Designing a minibinder for the copper chaperone PCu(A)C

The target is the copper chaperone PCu(A)C from a Verrucomicrobiota bacterium.

Target sequence: MVKSVRLSPIGYWLFTLTLLLPSAPFALADDQVAVTVQRPWMRAVPNVMDSTAVYMVLVNSGSAPAQLVGASTAIADSVAPMITTKEGEGLKQVVGMKGVDALEIPAHGTLVLEPNGNHLMVMGLKEHPKEGAQVDFTIKLEPGDHEIHLKIPVQKKPVK

Starting binder sequence: QPFPPPPANGLPPPEHYEGATNPEQLRAILRMIRRAMRGMTPEQRRAVREEYRDVLALIRRVLR

The predicted pose of the binder on its target:
Amino acid sequence: MVKSVRLSPIGYWLFTLTLLLPSAPFALADDQVAVTVQRPWMRAVPNVMDSTAVYMVLVNSGSAPAQLVGASTAIADSVAPMITTKEGEGLKQVVGMKGVDALEIPAHGTLVLEPNGNHLMVMGLKEHPKEGAQVDFTIKLEPGDHEIHLKIPVQKKPVK
Amino acid sequence: QPFPPPPANGLPPPEHYEGATNPEQLRAILRMIRRAMRGMTPEQRRAVREEYRDVLALIRRVLR
């Protein structure tokens, strides 16, 4: 006996349903806003200097960790995440910095970027905005290739 | 490990060095600042010295 229509409509429905179900990264799309940025700012530098830093606090209200993997701005060639290193002990201690591929923002936690700590290093400045200016700045997060677009003030001291 | 290399194409922000206490590192920071000022005009050098004023004062105090 022929089950002629046995799988044609079912096969079509199953393929369509399967494609829809696996393509629903619903949690990731909503979790894009699970990381928020507080008190972002760019350090003002004299025109003769071609590098500076960007500082901020990233707050992750989500249940999964996120990674700060990079940033960009039209006023510079590149931006890189940096850690502060302290090697040795006592009077032999050496303070340095090192580029890293990512900085973690823990689930239900924070990542603090501050002048004496970790930061985003901005290299190859094409412009030197004055104190009080605003700069367009984009940070890139993983997973999910999420971007957060910011307008950040240029100043010499942290935002109060 | 010896002193970390300076960033390519410039001086880091001076606040990065606020916690520095090692006399050998402070000498290296001074050399880095002086090297970065090579080829600068007197006006540009004044801007760098003002930017690094607190670090330079620390260096002078520690190294005499």
């Amino acid at each position: 006996m022929v089950k002629s229509v046995r799988l044609s409509p079912i096969g079509y429905w199953l393929f369509t349903l399967t494609l829809l179900l696996p393509s629903a990264p619903f949690a990731l799309a909503d979790d894009q806003v699970a990381v928020t940025v507080q008190r972002p700012w760019m350090r003002a530098v004299p025109n003769v200097m071609d590098s500076t830093a960007v500082y901020m606090v990233l707050v992750n209200s989500g249940s999964a960790p996120a990674q700060l993997v990079g940033a960009s701005t039209a006023i510079a060639d590149s931006v890189a995440p940096m850690i502060t290193t302290k090697e040795g002990e006592g009077l032999k201690q050496v303070v340095g910095m090192k580029g890293v591929d990512a900085l973690e923002i823990p689930a239900h936690g924070t990542l603090v970027l501050e002048p004496n700590g970790n930061h985003l290093m901005v290299m190859g400045l094409k412009e030197h905005p004055k104190e009080g200016a605003q700069v367009d700045f984009t940070i890139k997060l993983e997973p999910g290739d999420h971007e957060i677009h910011l307008k950040i003030p240029v100043q010499k001291k942290p935002v109060k | 490990q010896p002193f970390p290399p300076p960033p390519a194409n410039g001086l880091p922000p001076p606040e990065h060095y606020e916690g520095a206490t090692n006399p050998e590192q402070l000498r290296a920071i001074l050399r880095m600042i002086r090297r970065a000022m090579r080829g600068m005009t007197p006006e540009q050098r004044r801007a760098v010295r003002e930017e690094y004023r607190d670090v330079l004062a620390l260096i002078r105090r520690v190294l005499r």

All structures and outcomes here come from computation, and none has been measured in an experiment.

Mutant 1. What does H16R+A47K do to affinity for the target? Result: It is predicted to lower it sharply. In the starting binder, H16 in helix 1 hydrogen-bonds to the backbone of target G96 and rests against G96 and M97, while A47 in helix 3 only grazes target P46. The mutant cannot be placed reliably. Long, positive side chains may suit these largely nonpolar spots poorly, but either edit could be responsible.

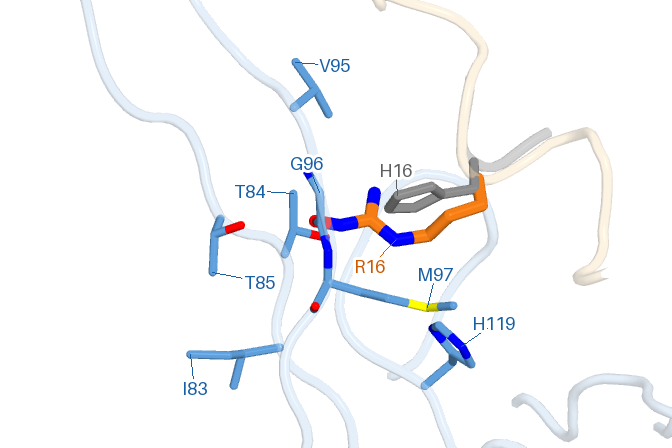
H16R near target G96, M97 and H119, with the old side chain in gray, the new one in orange and target residues in blue. Only one of the repeated predictions is pictured each time, with dashes for its possible hydrogen bonds; the text counts only contacts that most of the models share.

Mutant 2. Is binding better after G10S+E15K, or not? Result: No, it is predicted to be much worse. The binder's loop residue G10 lies just within reach of target D50 and S51. E15, in helix 1, forms a salt bridge with target R43 and touches P115. No dependable binding mode emerges for the mutant. The likely problem is the charge reversal, which would set lysine against arginine.

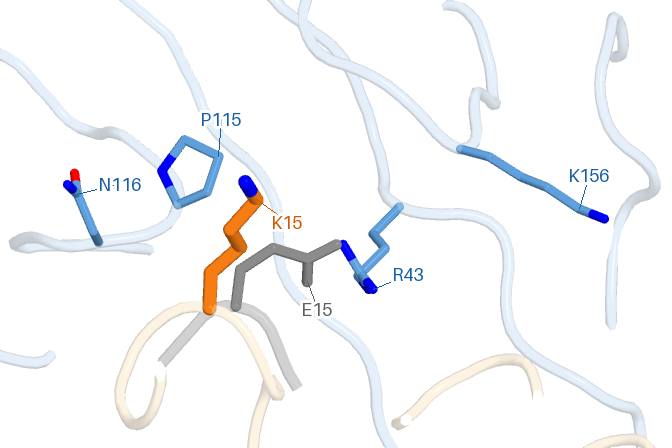
E15K with target R43, P115, N116 and K156.

Mutant 3. Does binding get worse or better with E15D+E18R? Result: Most likely neither, by prediction. The binder's D15 keeps the salt bridge to target R43 and the contact with P115, and adds a hydrogen bond to Y55. Also in helix 1, R18 gives up the faint touch that E18 made on target N116, and elsewhere binder F3 leaves target V94. A shorter acid appears acceptable at position 15, but the starting binder remains the best design so far.

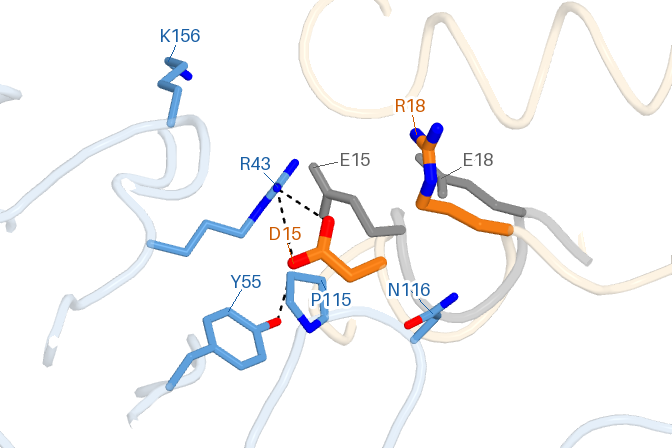
E15D and E18R with target R43, Y55, P115 and N116.

Mutant 4. True or false: P14D+E15Y+P23L strengthens binding. Result: False; predicted binding gets far weaker. Binder P14 and E15 both lie against target R43, and P23 in helix 2 brushes target L91. The mutant's position on the target is uncertain. Tyrosine cannot form the salt bridge, and an acid one position earlier does not seem to compensate, perhaps because it displaces a proline that shapes the start of helix 1.

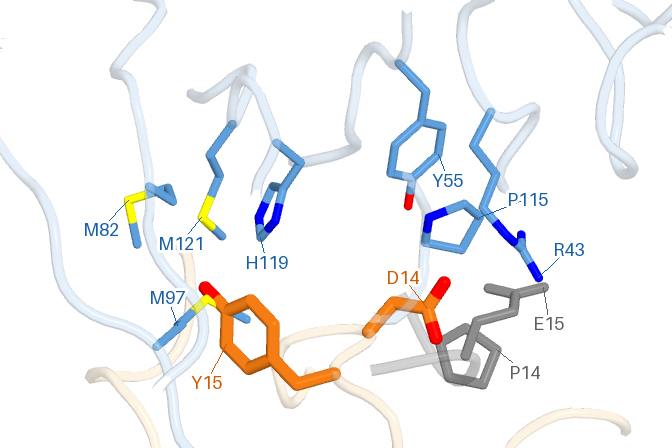
P14D and E15Y, overlaid on the earlier pose, near target R43, Y55 and P115.

Mutant 5. What does P4L+G10H+A47L do to affinity? Result: It leaves predicted affinity about the same. In the binder's opening loop, L4 loses proline's contact with target G96, and F3 comes away from target V94, so those contacts look dispensable. H10 skims target D50 and S51 as glycine did. L47 reaches target V48 as well as P46, but only lightly. None of these edits is kept.

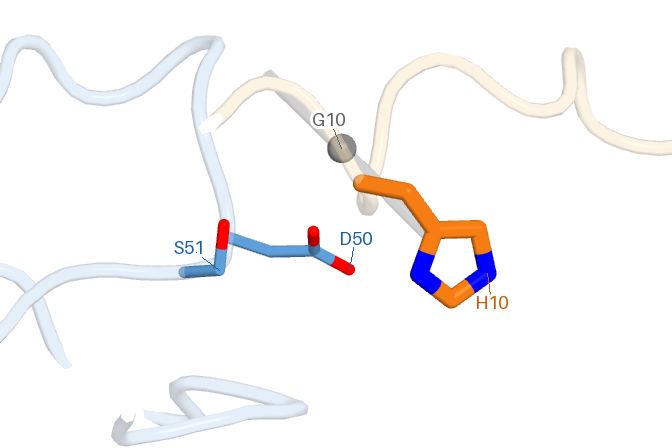
G10H beside target D50 and S51.

Mutant 6. Is binding better after N9Y+P13Y+P14W, or not? Result: No, it is expected to be far worse. The binder's N9, in the opening loop, hardly meets target D50, whereas P13 and P14 sit against target R43. No convincing complex is found for the mutant. Replacing two compact, rigid prolines with large aromatic residues may crowd R43 or reshape the entry into helix 1.

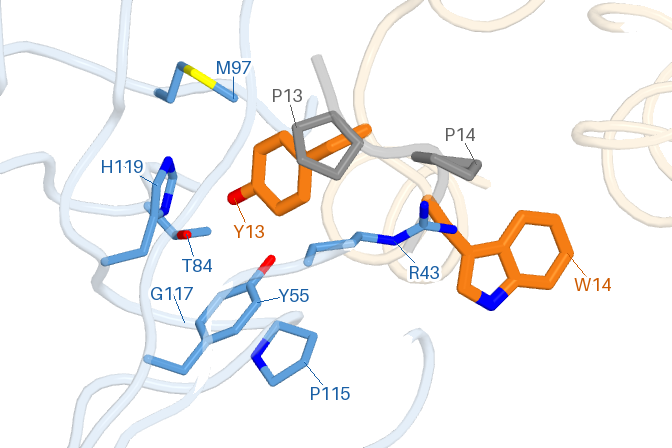
P13Y and P14W, overlaid on the earlier pose, near target R43, Y55 and M97.

Mutant 7. Does binding get worse or better with P13M+P14A+Y52I? Result: Much worse, according to the prediction. The same prolines beside target R43 are replaced, along with binder Y52, which leans on target M49 from helix 3. Again the binder finds no clear placement. Alanine is small, so proline's hold on the backbone may matter as well as its size, though the other edits could also explain the loss.

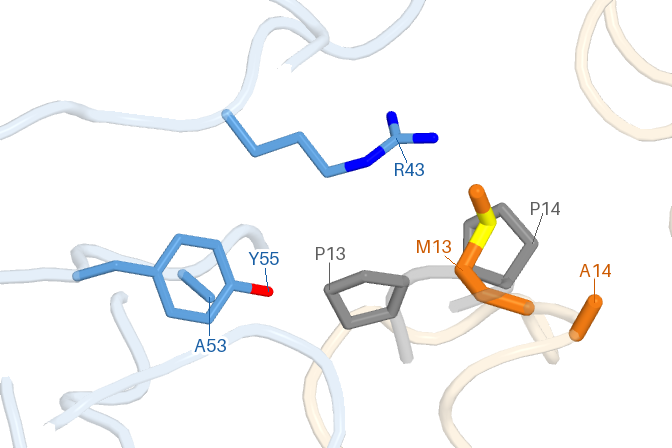
P13M and P14A, overlaid on the earlier pose, near target R43, A53 and Y55.

Mutant 8. True or false: Q25F+Q44F+E51L strengthens binding. Result: False; computed binding gets much weaker. Binder Q25, in helix 2, touches target V94 and hydrogen-bonds to the backbone of V95. In helix 3, Q44 meets target V48, and E51 forms salt bridges with target R43 and K156. The mutant has no trustworthy pose. Its nonpolar side chains can supply neither the hydrogen bond nor the salt bridges, which probably outweighs any added packing.

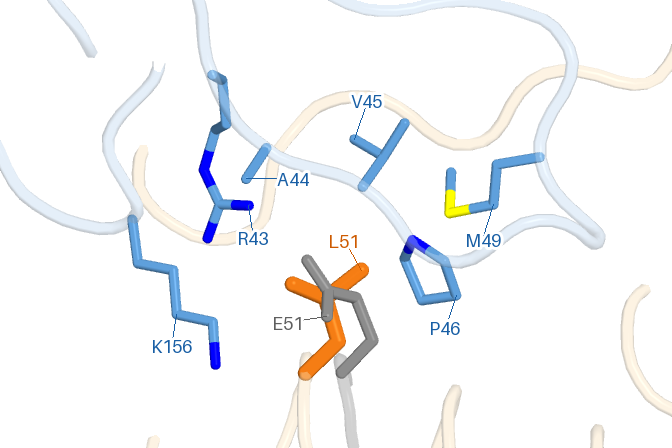
E51L among target R43, P46, M49 and K156.

Mutant 9. What does T21R+M40F do to affinity? Result: It raises predicted affinity. In the binder loop before helix 2, T21 only grazed target G90, whereas R21 lies against L91 and Q93 and pairs its backbone with that of Q93. Binder G19 and N22 also gain hydrogen bonds to Q93, and N22 now touches target V94. In the loop before helix 3, F40 covers target V48 as methionine did, while binder Y52 loses target M49. Closer pairing of the loops is a plausible reason for the gain, although neither edit is tested alone. Both are carried forward in the best design so far.

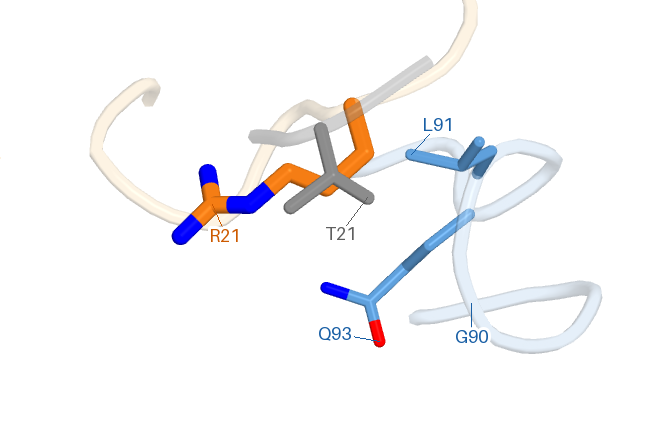
T21R alongside target G90, L91 and Q93.

Mutant 10. Is binding better after P12M+Q44R, or not? Result: No, it is predicted to be worse. Binder P12, in the opening loop, rests on target M97, and M12 extends that contact to M121. R44 touches target V48 as glutamine did. Binder R21 also picks up target G90, and Y52 regains target M49. These added contacts do not explain the decline, and the edits are dropped.

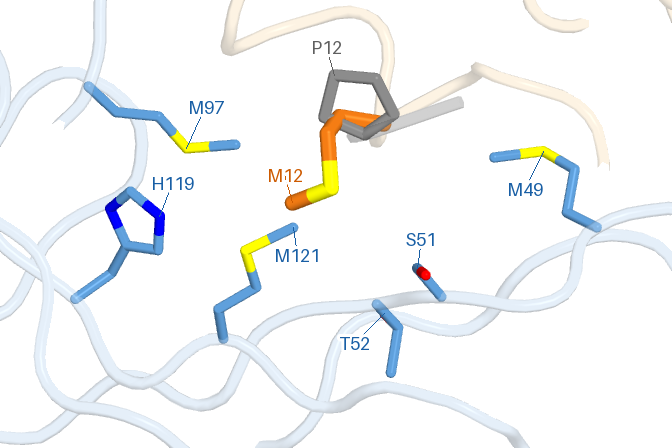
P12M near target M97, H119 and M121.

Mutant 11. Does binding get worse or better with N9F+H16M+A47M? Result: Better, by prediction. Binder H16 lay against target G96 and M97, while M16 reaches across M97, H119 and M121. Its flexible, nonpolar chain seems well matched to this methionine-rich strand surface. F9 keeps the contact with target M123 that N9 now had, but offers a nonpolar ring. M47 settles onto target P46 and V48, where alanine scarcely reached P46. The credit cannot be divided, and all three edits join the best design so far.

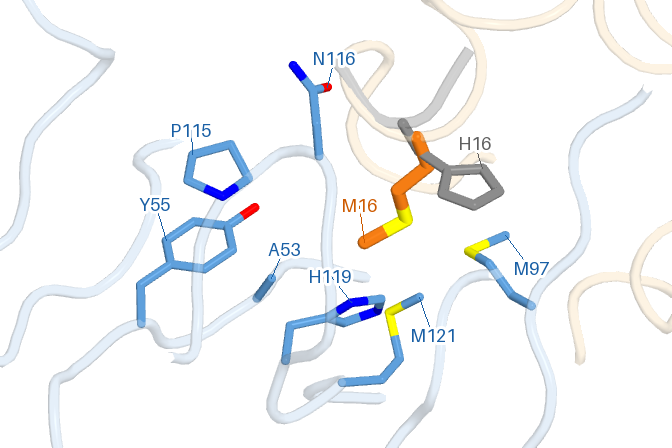
H16M with target M97, H119 and M121.

Mutant 12. True or false: P14Y+E51D strengthens binding. Result: False; modelled binding gets far weaker. Binder D51 keeps the salt bridge to target K156 and the contact with P46, but loses R43 and M49. Y14 spreads from target R43 to V45 and M49, and the binder shifts. Despite some new contacts, including hydrogen bonds to target Y55 and N116, binder F9 leaves target M123, P13 leaves T52 and E15 leaves P115. Aspartate may be too short to span both positive residues, and the tyrosine may push the binder out of place.

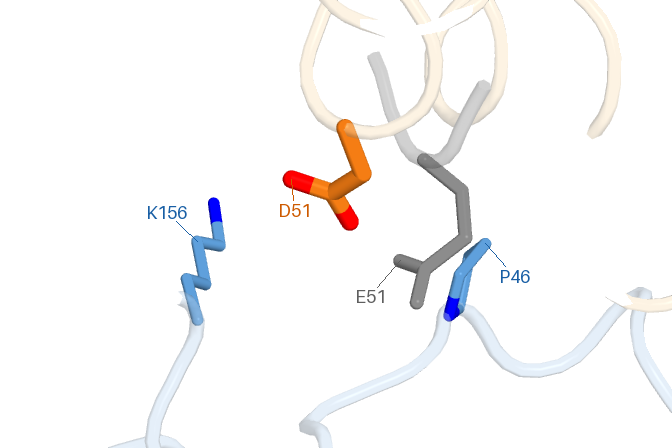
E51D near target P46 and K156, with the old binder overlaid on the new pose.

Mutant 13. What does M16L+R21F do to affinity? Result: It is predicted to lower it. Binder L16 retains target M97 but no longer reaches H119 or M121. F21 lies on target G90 and L91 and loses the backbone pairing with Q93. Binder G19 and N22 lose their hydrogen bonds to Q93 too, and N22 trades its bond to the backbone of target L91 for one to K92. Either the shorter reach or the disturbed loop could account for the loss.

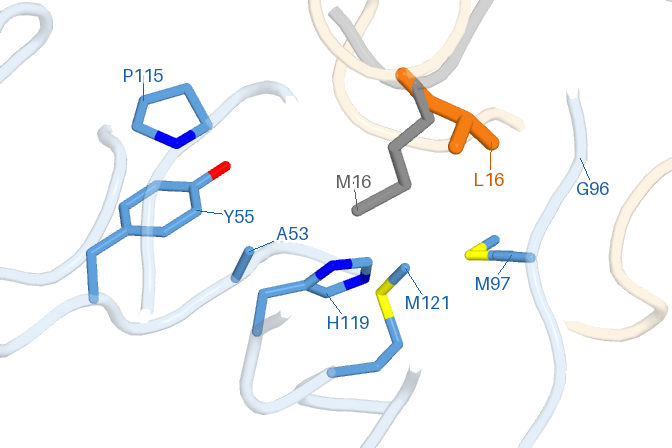
M16L near target G96, M97, H119 and M121.

Mutant 14. Is binding better after F9L+M16L+F40W, or not? Result: No, it is expected to be worse. Binder L9 lets go of target M123 and only brushes D50 and S51, and L16 again holds just M97. W40 still covers target V48, but binder M47 loses its contact there. Both mutants carrying L16 lose H119 and M121, suggesting that this position benefits from methionine's length as well as its nonpolar character.

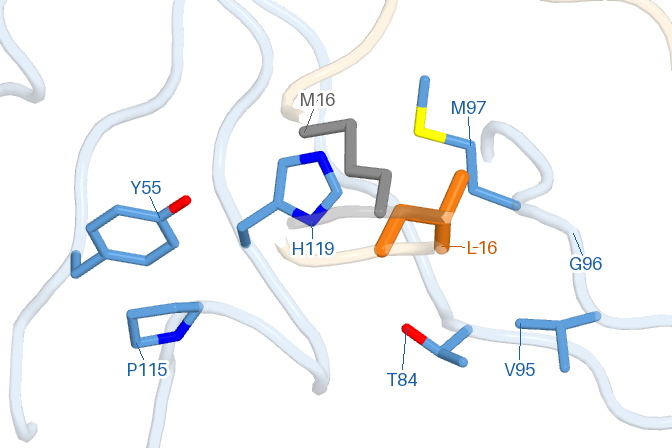
M16L with target Y55, M97 and H119.

Mutant 15. Does binding get worse or better with Y17D+L56Y? Result: Far worse, the prediction says. Binder Y17, in helix 1, only skims target V95 and M97, and L56 in helix 3 has no lasting contact with the target. Even so, the mutant cannot be positioned with confidence. Such light contacts explain little, and the edits may instead disturb the binder's own fold.

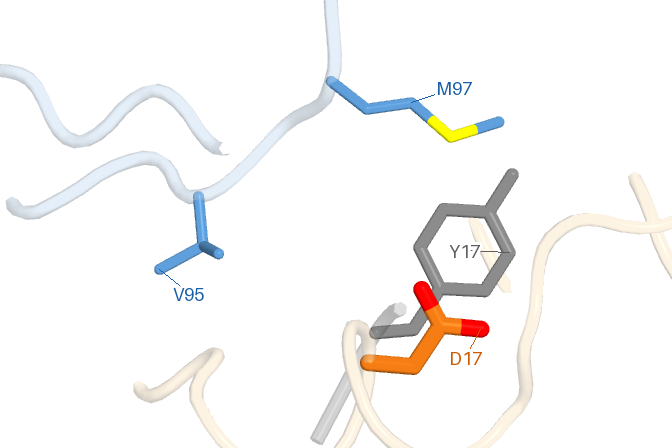
Y17D beside target V95 and M97.

Mutant 16. True or false: E15T+E18Q+A20R strengthens binding. Result: False; predicted binding gets much weaker. Binder E15 supplies a salt bridge to target R43, while E18 lightly touches target N116 and the loop residue A20 grazes Q93 and V95. The mutant yields no reliable complex. Losing the acid is the likeliest cause, since mutants with lysine, tyrosine or threonine at position 15 all fare badly and the one with aspartate holds level.

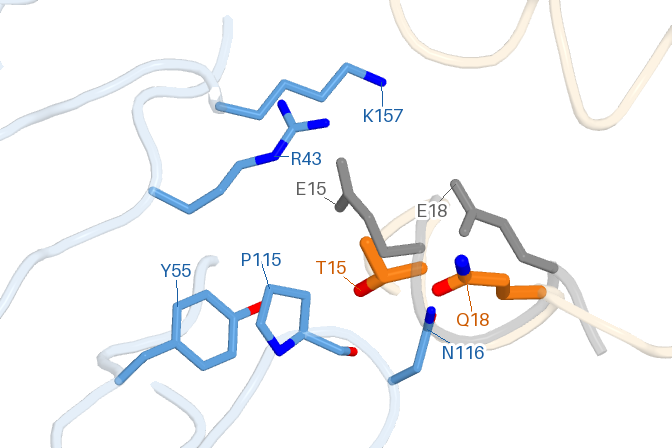
E15T and E18Q, overlaid on the earlier pose, near target R43, P115 and N116.

The best design overall is mutant 11, which carries N9F+H16M+T21R+M40F+A47M relative to the start. It is predicted to bind far better than the starting binder, with a confidently modelled interface.

Final binder sequence: QPFPPPPAFGLPPPEMYEGARNPEQLRAILRMIRRAMRGFTPEQRRMVREEYRDVLALIRRVLR

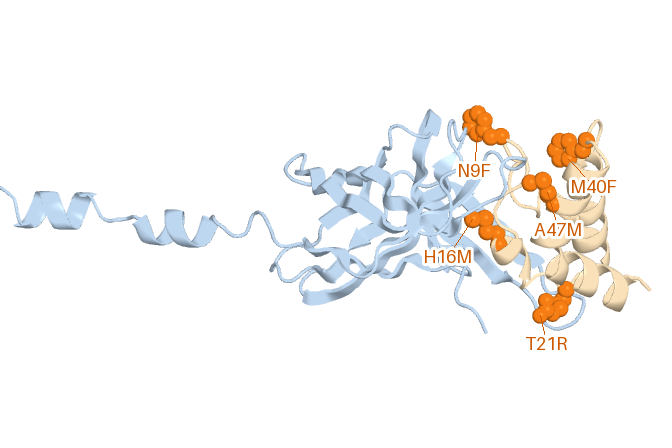
The final complex, with the target in pale blue, the binder in pale orange and side chains that differ from the start as orange spheres.

What does this target want from a binder? The predictions favor acids around target R43: glutamate or aspartate at binder position 15, and glutamate at 51, where it also reaches target K156. They favor nonpolar cover on two patches, with binder M16 and F9 on the target's M97, H119, M121 and M123, and binder F40 and M47 around the target's P46 and V48. They also favor hydrogen bonds along target residues 91 to 95, made by binder G19, R21, N22 and Q25.

The predictions disfavor removing or reversing the charge at binder position 15, shortening or removing the acid at 51, and replacing P13 or P14. Leucine or arginine at 16, phenylalanine at 21 and the pair Y17D+L56Y also look best avoided. Because every mutant combines edits, these preferences for individual positions remain inferences.